The target is a PadR-like family transcriptional regulator from Micrococcaceae. Its site is a largely helical surface, bordered by loop and strand residues, that combines exposed tyrosines and glycines with several basic side chains.

Target sequence: MTCLSSVLDYIGMSDPSDASDAGLPESQWPSDWLRAALGLAALKALSAGPSYGYAMIGELADAGLGQVKGGTLYPLLNRFEKAGLIATEWGPGDGGPGRKYFSLTAAGRSFLKEQSRDWARFAATVTDYLAPEGTLQP

Starting design, an 87-residue minibinder: GPFTREDMRRALRLYMRSQGRSDASGPIAALDDALREARSVEDFAERFFARLDDALEAQGFTPEEIDGALSEMLLLEPYMDDVWEGR

Structure prediction before any mutation:
Amino acid sequence: MTCLSSVLDYIGMSDPSDASDAGLPESQWPSDWLRAALGLAALKALSAGPSYGYAMIGELADAGLGQVKGGTLYPLLNRFEKAGLIATEWGPGDGGPGRKYFSLTAAGRSFLKEQSRDWARFAATVTDYLAPEGTLQP
Amino acid sequence: GPFTREDMRRALRLYMRSQGRSDASGPIAALDDALREARSVEDFAERFFARLDDALEAQGFTPEEIDGALSEMLLLEPYMDDVWEGR
Repeated sequence: MTCLSSVLDYIGMSDPSDASDAGLPESQWPSDWLRAALGLAALKALSAGPSYGYAMIGELADAGLGQVKGGTLYPLLNRFEKAGLIATEWGPGDGGPGRKYFSLTAAGRSFLKEQSRDWARFAATVTDYLAPEGTLQP
Repeated sequence: GPFTREDMRRALRLYMRSQGRSDASGPIAALDDALREARSVEDFAERFFARLDDALEAQGFTPEEIDGALSEMLLLEPYMDDVWEGR
């Protein structure tokens, strides 16, 4: 068992039958990293105002996070709605049934703010630890 | 009574017919495979939506059509607990 295998176990990536790895589109980032950041990225995509799944997917791709599929995004958004972090509203579609729009609640805005700050601290911590000896000496 | 797996299969068949498709075998397999593989209701939902996305793409649905379908399937999400409990 390697150190990488242990890390994958810790973050829940030890199950080789995990279909998300087998079915993920090509990305410049490891799927583990994308999966870890996707929740915050999705909430951030709603910070400028209400949006819908297809538009959010485009925004995440433009940000360099890869082409996230709706099948990955929608269950996550549903969990956020159940947690009270986002709200939904049906709005105009493109001539068919309505389209589901998502928006941040006050709780969602607070959560996004707090978690973004914690993510920045986490990322800095990891980066500092991984830096070669002597790179960031005072 | 509780919403069953068979009720969900029927909903998928009806949805596919509403989209002009008589073949619902892909979406039904997505449901069945997700139920078989999942370890929790949350895992079931994630697997189902991912597999449904792939199944619709394989049947030539456009990205906009897939977005619409997944949005409609969220209407069934409250019943996924029932389907999971009755597995």

The binder meets the site with its third and fourth helices, which cover target Y54, G70, G71, Y74 and P75 and set acidic side chains against target K69 and K82. All structures and binding outcomes described here come from computation, and none has been measured. Each step applies its substitutions to the running best, which at first is the starting design.

## Step 1: E72R

E72R, in helix 4, leaves predicted binding essentially unchanged. The glutamate only grazes target W90, while the arginine rests against target P97. Next door, binder S71 trades its hydrogen bond to target Y74 for a packing contact. The position appears peripheral enough to accept either charge, and the substitution is not kept.

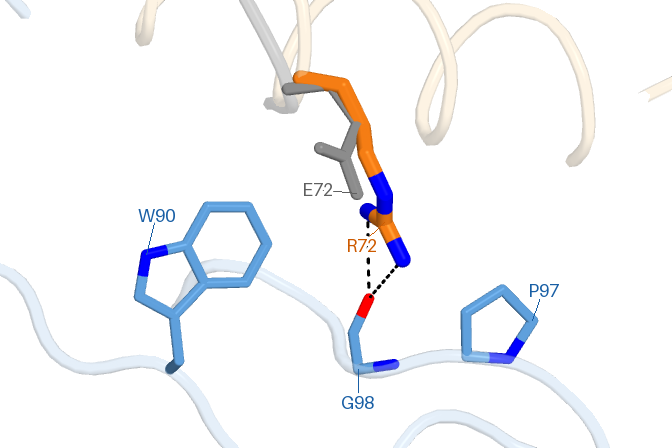
E72R near target W90, P97 and G98, with the old side chain in gray, the new one in orange and target residues in blue. These views use one predicted model apiece and draw its polar contacts as dashes; the text counts only contacts that most of the models share.

## Step 2: D67V

D67V, in helix 4, gives a large predicted loss. The aspartate lies against target Y54 and Y74, hydrogen bonding to the backbone of the first and the side chain of the second. Valine can make neither bond, which probably explains why the variant cannot be placed reliably on the target. D67 stays.

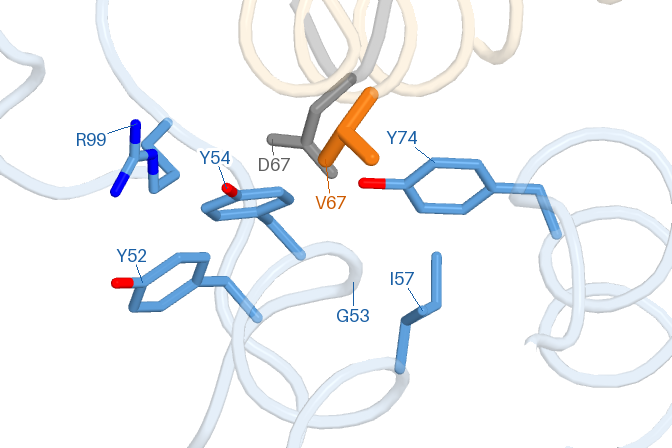
D67V laid onto the earlier design's pose, with target Y52, G53, Y54 and Y74.

## Step 3: L70A

With L70A, also in helix 4, the binder is predicted to bind much more weakly. The leucine covers target G70 and Y74, whereas the alanine variant has no dependable binding geometry. A glycine leaves its backbone exposed for a partner's side chain to cover, and alanine is probably too short to do so. L70 is retained.

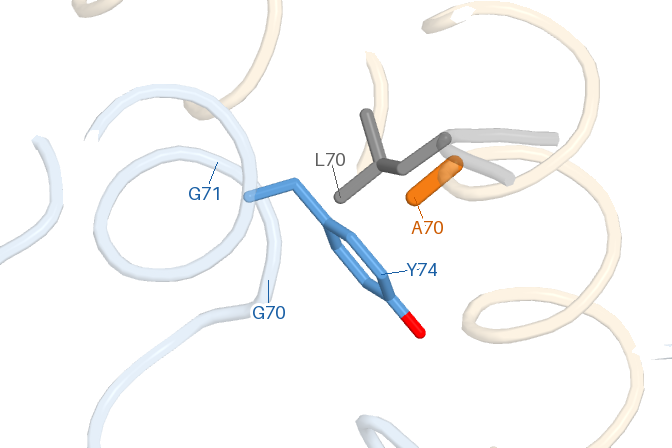
L70A beside target G70, G71 and Y74.

## Step 4: F49T

The modelled interface deteriorates with F49T, in helix 3. The phenylalanine ring spans target G71, Y74 and P75, a patch well suited to a broad nonpolar face. Threonine is small, branched and partly polar, so it probably leaves much of that patch uncovered. The variant's placement is uncertain, and it is set aside.

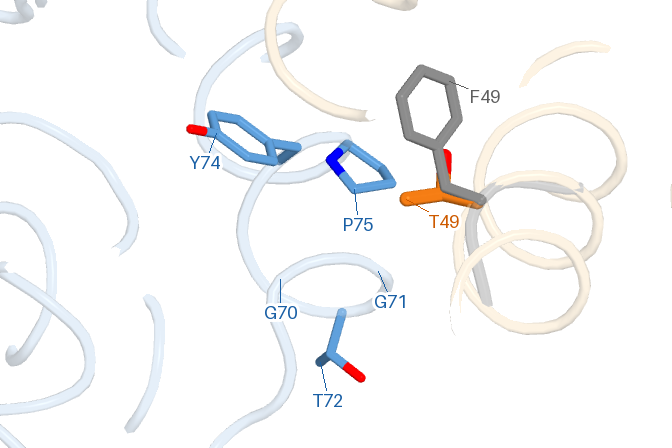
F49T superimposed on the earlier design's pose, near target G71, Y74 and P75.

## Step 5: F49H

F49H brings a large predicted loss. Histidine still offers a ring to target G71, Y74 and P75, yet no convincing complex emerges. Together with the threonine result, this suggests that ring shape alone is insufficient and that the patch needs the hydrophobic character of phenylalanine. The running best keeps F49.

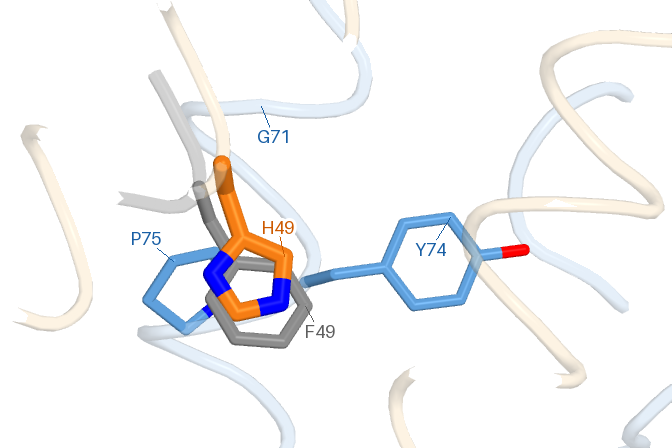
F49H with target G71, Y74 and P75.

## Step 6: L75K

The modelled interaction holds about level with L75K, in helix 4. The leucine has no consistent target partner in the starting design, while the lysine lies against target W90. Its long chain can rest on an indole ring, but the added contact brings no evident benefit, and L75 stays.

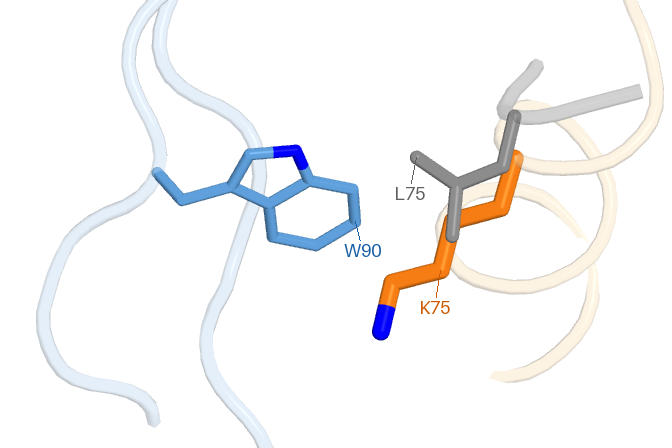
L75K next to target W90.

## Step 7: E57K

E57K, in helix 3, makes the modelled interaction weaker. The glutamate forms a salt bridge with target K69, as does binder D54. A lysine removes that pairing and would bring two positive charges together, a likely reason for the loss, although the variant's own contacts cannot be assigned reliably. E57 is retained.

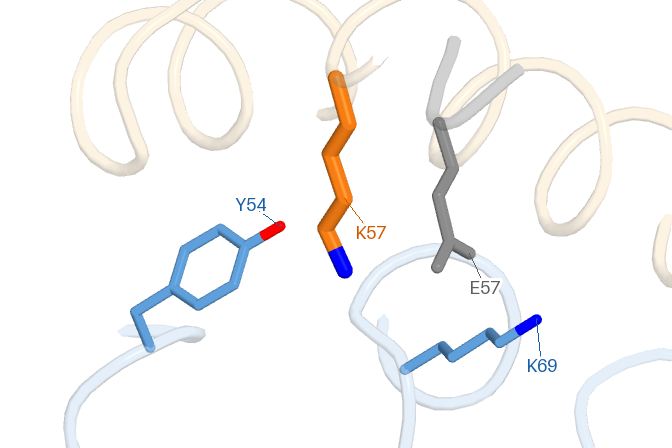
E57K near target Y54 and K69.

## Step 8: E77K

The E77K variant is predicted to bind more weakly. From helix 4, the glutamate touches and hydrogen bonds to target N78 and pairs with target K82. With lysine, the binder's position becomes uncertain. As in step 7, reversing a charge that faces a target lysine probably turns attraction into repulsion. The starting design remains the running best.

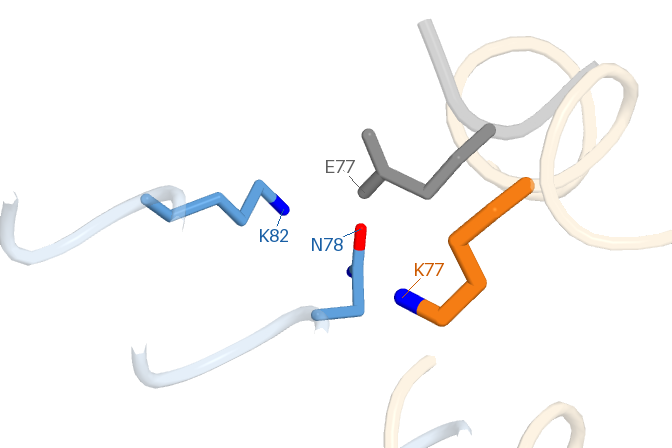
E77K with target N78 and K82.

## Step 9: L74S

L74S, in helix 4, gives a predicted gain. The leucine sits against target Y74 and N78, whereas the serine hydrogen bonds to target K100. The binder also shifts, bringing its D67 against target G53 and its S71 against target Y74. A smaller, polar residue may let the helix settle more closely while supplying a bond of its own. This variant becomes the running best.

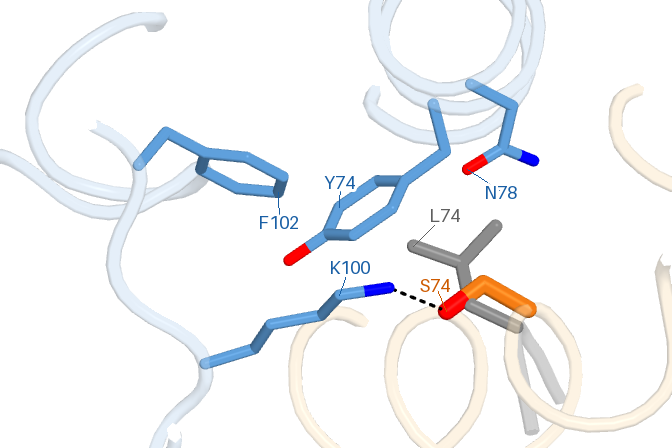
L74S among target Y74, N78, K100 and F102.

## Step 10: L70Y

The modelled interface deteriorates sharply with L70Y. Leucine's fit over target G70 and Y74 gives way to a poorly defined complex. Tyrosine is probably too bulky here, and it adds a hydroxyl that would be costly to bury. Since alanine also fares badly, the space seems to suit a medium-sized nonpolar side chain. L70 stays.

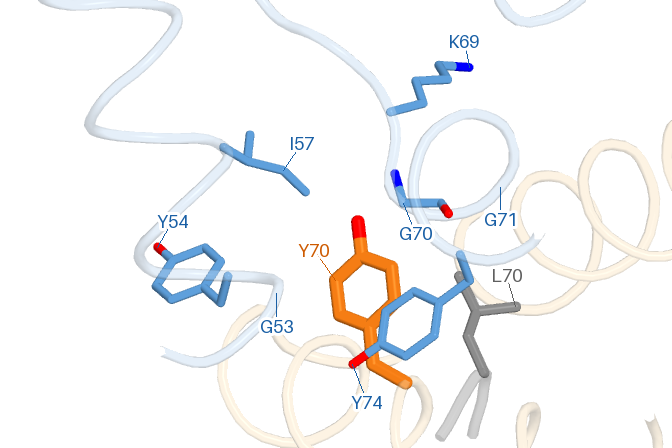
L70Y laid onto the earlier design's pose, with target Y54, K69, G70, G71 and Y74.

## Step 11: D67S

D67S makes the modelled interaction much weaker. In the running best, the aspartate touches target G53, Y54 and Y74 and keeps its hydrogen bonds to the Y54 backbone and to Y74. The serine variant finds no clear placement and is dropped. Polarity alone seems inadequate, perhaps because a short, neutral hydroxyl cannot bridge both partners as a carboxylate does.

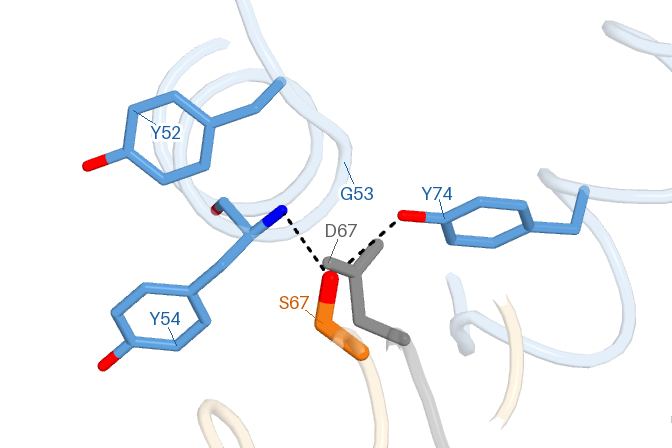
D67S beside target Y52, G53, Y54 and Y74.

## Step 12: D53E and E64A

Combining D53E in helix 3 with E64A in helix 4 produces a predicted loss. The longer E53 keeps the aspartate's hydrogen bonds to the backbone of target G70 and G71 and its contact with K69, moves its packing from G71 to G70, and adds a hydrogen bond to target Y54. A64 gives up the glutamate's contact with target Y54 and only brushes R99.

The binder shifts as well. Its D67 loses contact with target G53, its S71 no longer rests on target Y74, and its S74 switches hydrogen-bond partner from target K100 to N78. A poorer seating of helix 4 may outweigh the new bond, but the two substitutions cannot be judged separately. Neither is kept.

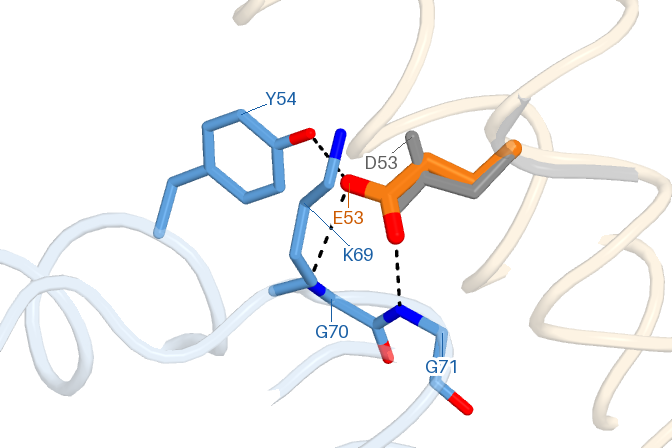
D53E with target Y54, K69, G70 and G71, the old binder laid onto the new pose.

## Step 13: L70K and L75M

With L70K and L75M together in helix 4, the design is predicted to bind far more weakly. In the running best, L70 covers target G70 and Y74, and L75 now leans on target W90. Neither replacement can be located with confidence. Burying a charge at position 70 is the more plausible cause, given the other losses there, but L75M is not tested alone. Both are discarded.

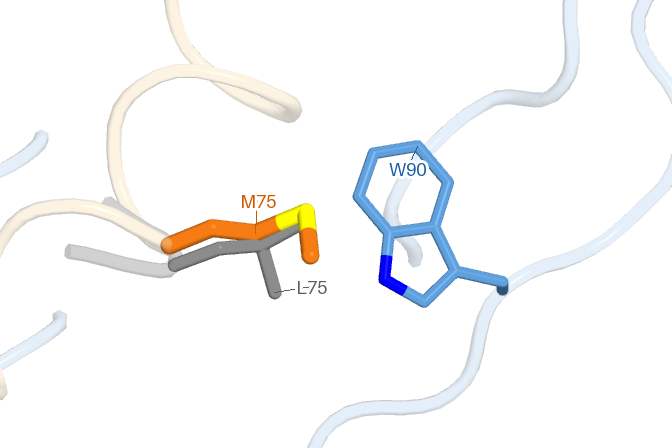
L75M overlaid on the earlier design's pose, next to target W90.

## Step 14: D67K

A large predicted loss follows from D67K. The aspartate's contacts with target G53, Y54 and Y74 have no trustworthy counterpart in the variant. Lysine is long and positive and cannot accept hydrogen bonds as a carboxylate does. With valine, serine and lysine all faring badly, the position appears to need aspartate's particular geometry and charge, and D67 stays.

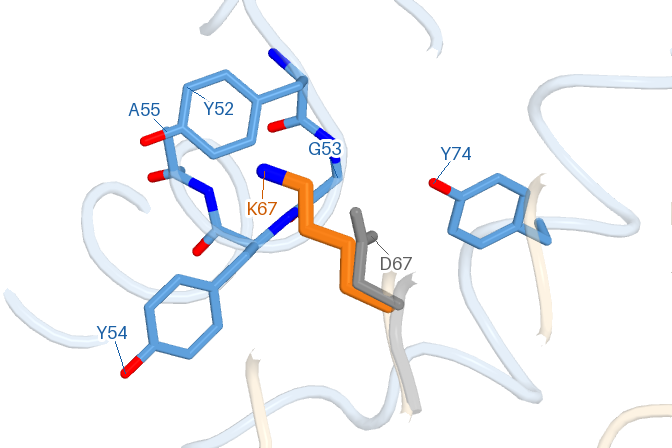
D67K laid onto the earlier design's pose, near target G53, Y54, A55 and Y74.

## Step 15: E64S

E64S makes no appreciable difference to predicted binding. The glutamate rests against target Y54, while the serine hydrogen bonds to target D94 and R99, with a further backbone bond to R99. As the binder shifts, its S71 loses packing against target Y74, and its S74 touches target K100 without a hydrogen bond. These changes may simply cancel, and the running best keeps E64.

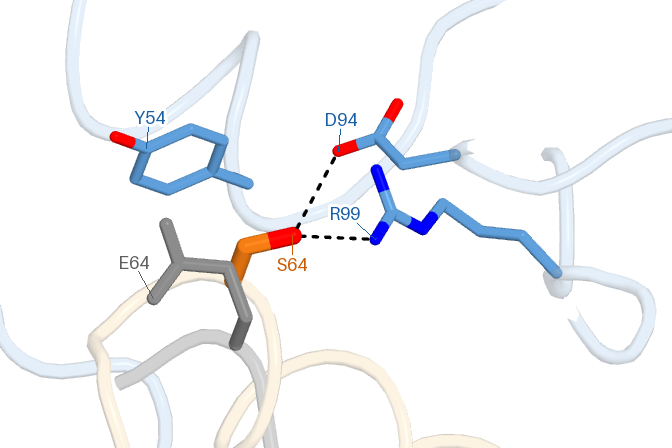
E64S with target Y54, D94 and R99.

## Step 16: A45K and E72V

The modelled interface improves when A45K in helix 3 is paired with E72V in helix 4. A45 only skims target P75, and the lysine replacing it lies near the like charge of target K82. E72 rests on target W90 in the running best, while the valine hardly reaches it. The binder moves so that its R39 forms a salt bridge with target D18, although its acidic D43 also approaches D18.

These mixed contacts do not readily explain the gain, and neither substitution can take the credit alone. Both join L74S in the running best.

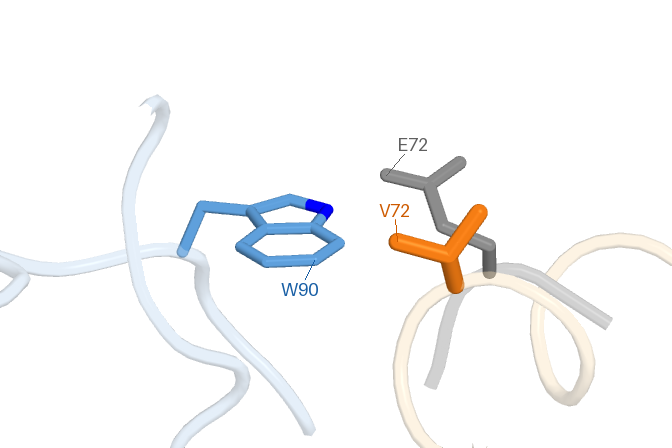
E72V beside target W90.

## Step 17: S71A

The S71A variant, altered in helix 4, is predicted to bind more tightly. The serine lies against target Y74 alone, whereas the alanine nestles among target Y74, W90 and K100. Binder S74 meanwhile moves its hydrogen bond from target K100 to N78. A methyl group probably suits this niche of aromatic rings and lysine methylenes better than a hydroxyl that must shed water to enter. S71A is carried forward.

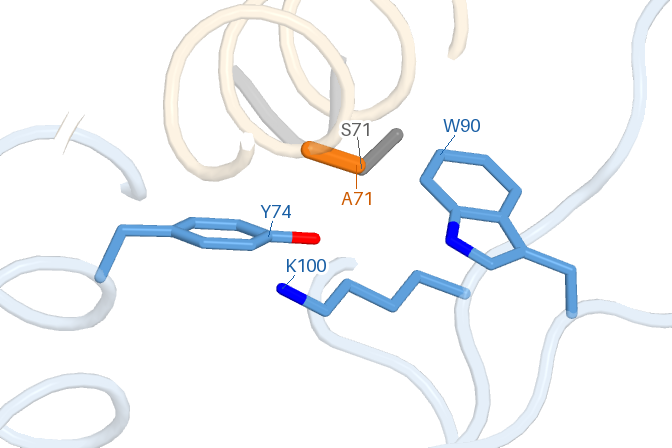
S71A among target Y74, W90 and K100.

## The resulting design

The best design overall is that of step 17, which carries A45K, S71A, E72V and L74S. It shows a large predicted gain over the start, and its interface is modelled with confidence.

Final sequence: GPFTREDMRRALRLYMRSQGRSDASGPIAALDDALREARSVEDFKERFFARLDDALEAQGFTPEEIDGALAVMSLLEPYMDDVWEGR

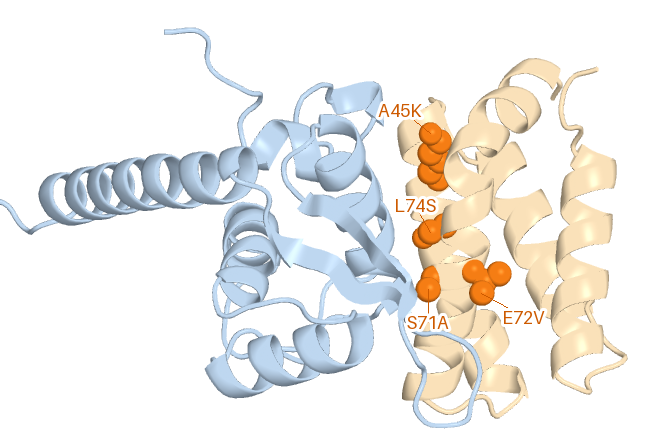
The whole final complex, with the target in pale blue, the binder in pale orange and the side chains that differ from the start as orange spheres.

## What this target wants from a binder

The predictions favor a nonpolar core over target G70, G71, Y74 and P75, supplied by phenylalanine at binder position 49 and leucine at 70. Beside it, binder D67 links the backbone of target Y54 to the side chain of target Y74. Binder D53 bonds to the backbone of the two glycines, although its role is never tested in isolation.

Around that core, the models favor acidic residues facing target lysines, notably binder E57 against K69 and binder E77 against K82. The final complex also pairs binder D54 with target K69, binder E42 and E46 with target R79, and binder E64 with target R99. Where helix 4 passes target Y74, N78 and K100, small side chains are preferred, with alanine at binder position 71 and serine at 74. Binder positions 64, 72 and 75 tolerate the single substitutions tried.

The predictions argue against polar replacements for binder F49, against a much smaller, bulkier or charged residue at 70, against removing the carboxylate at 67, and against reversing the charge at 57 or 77.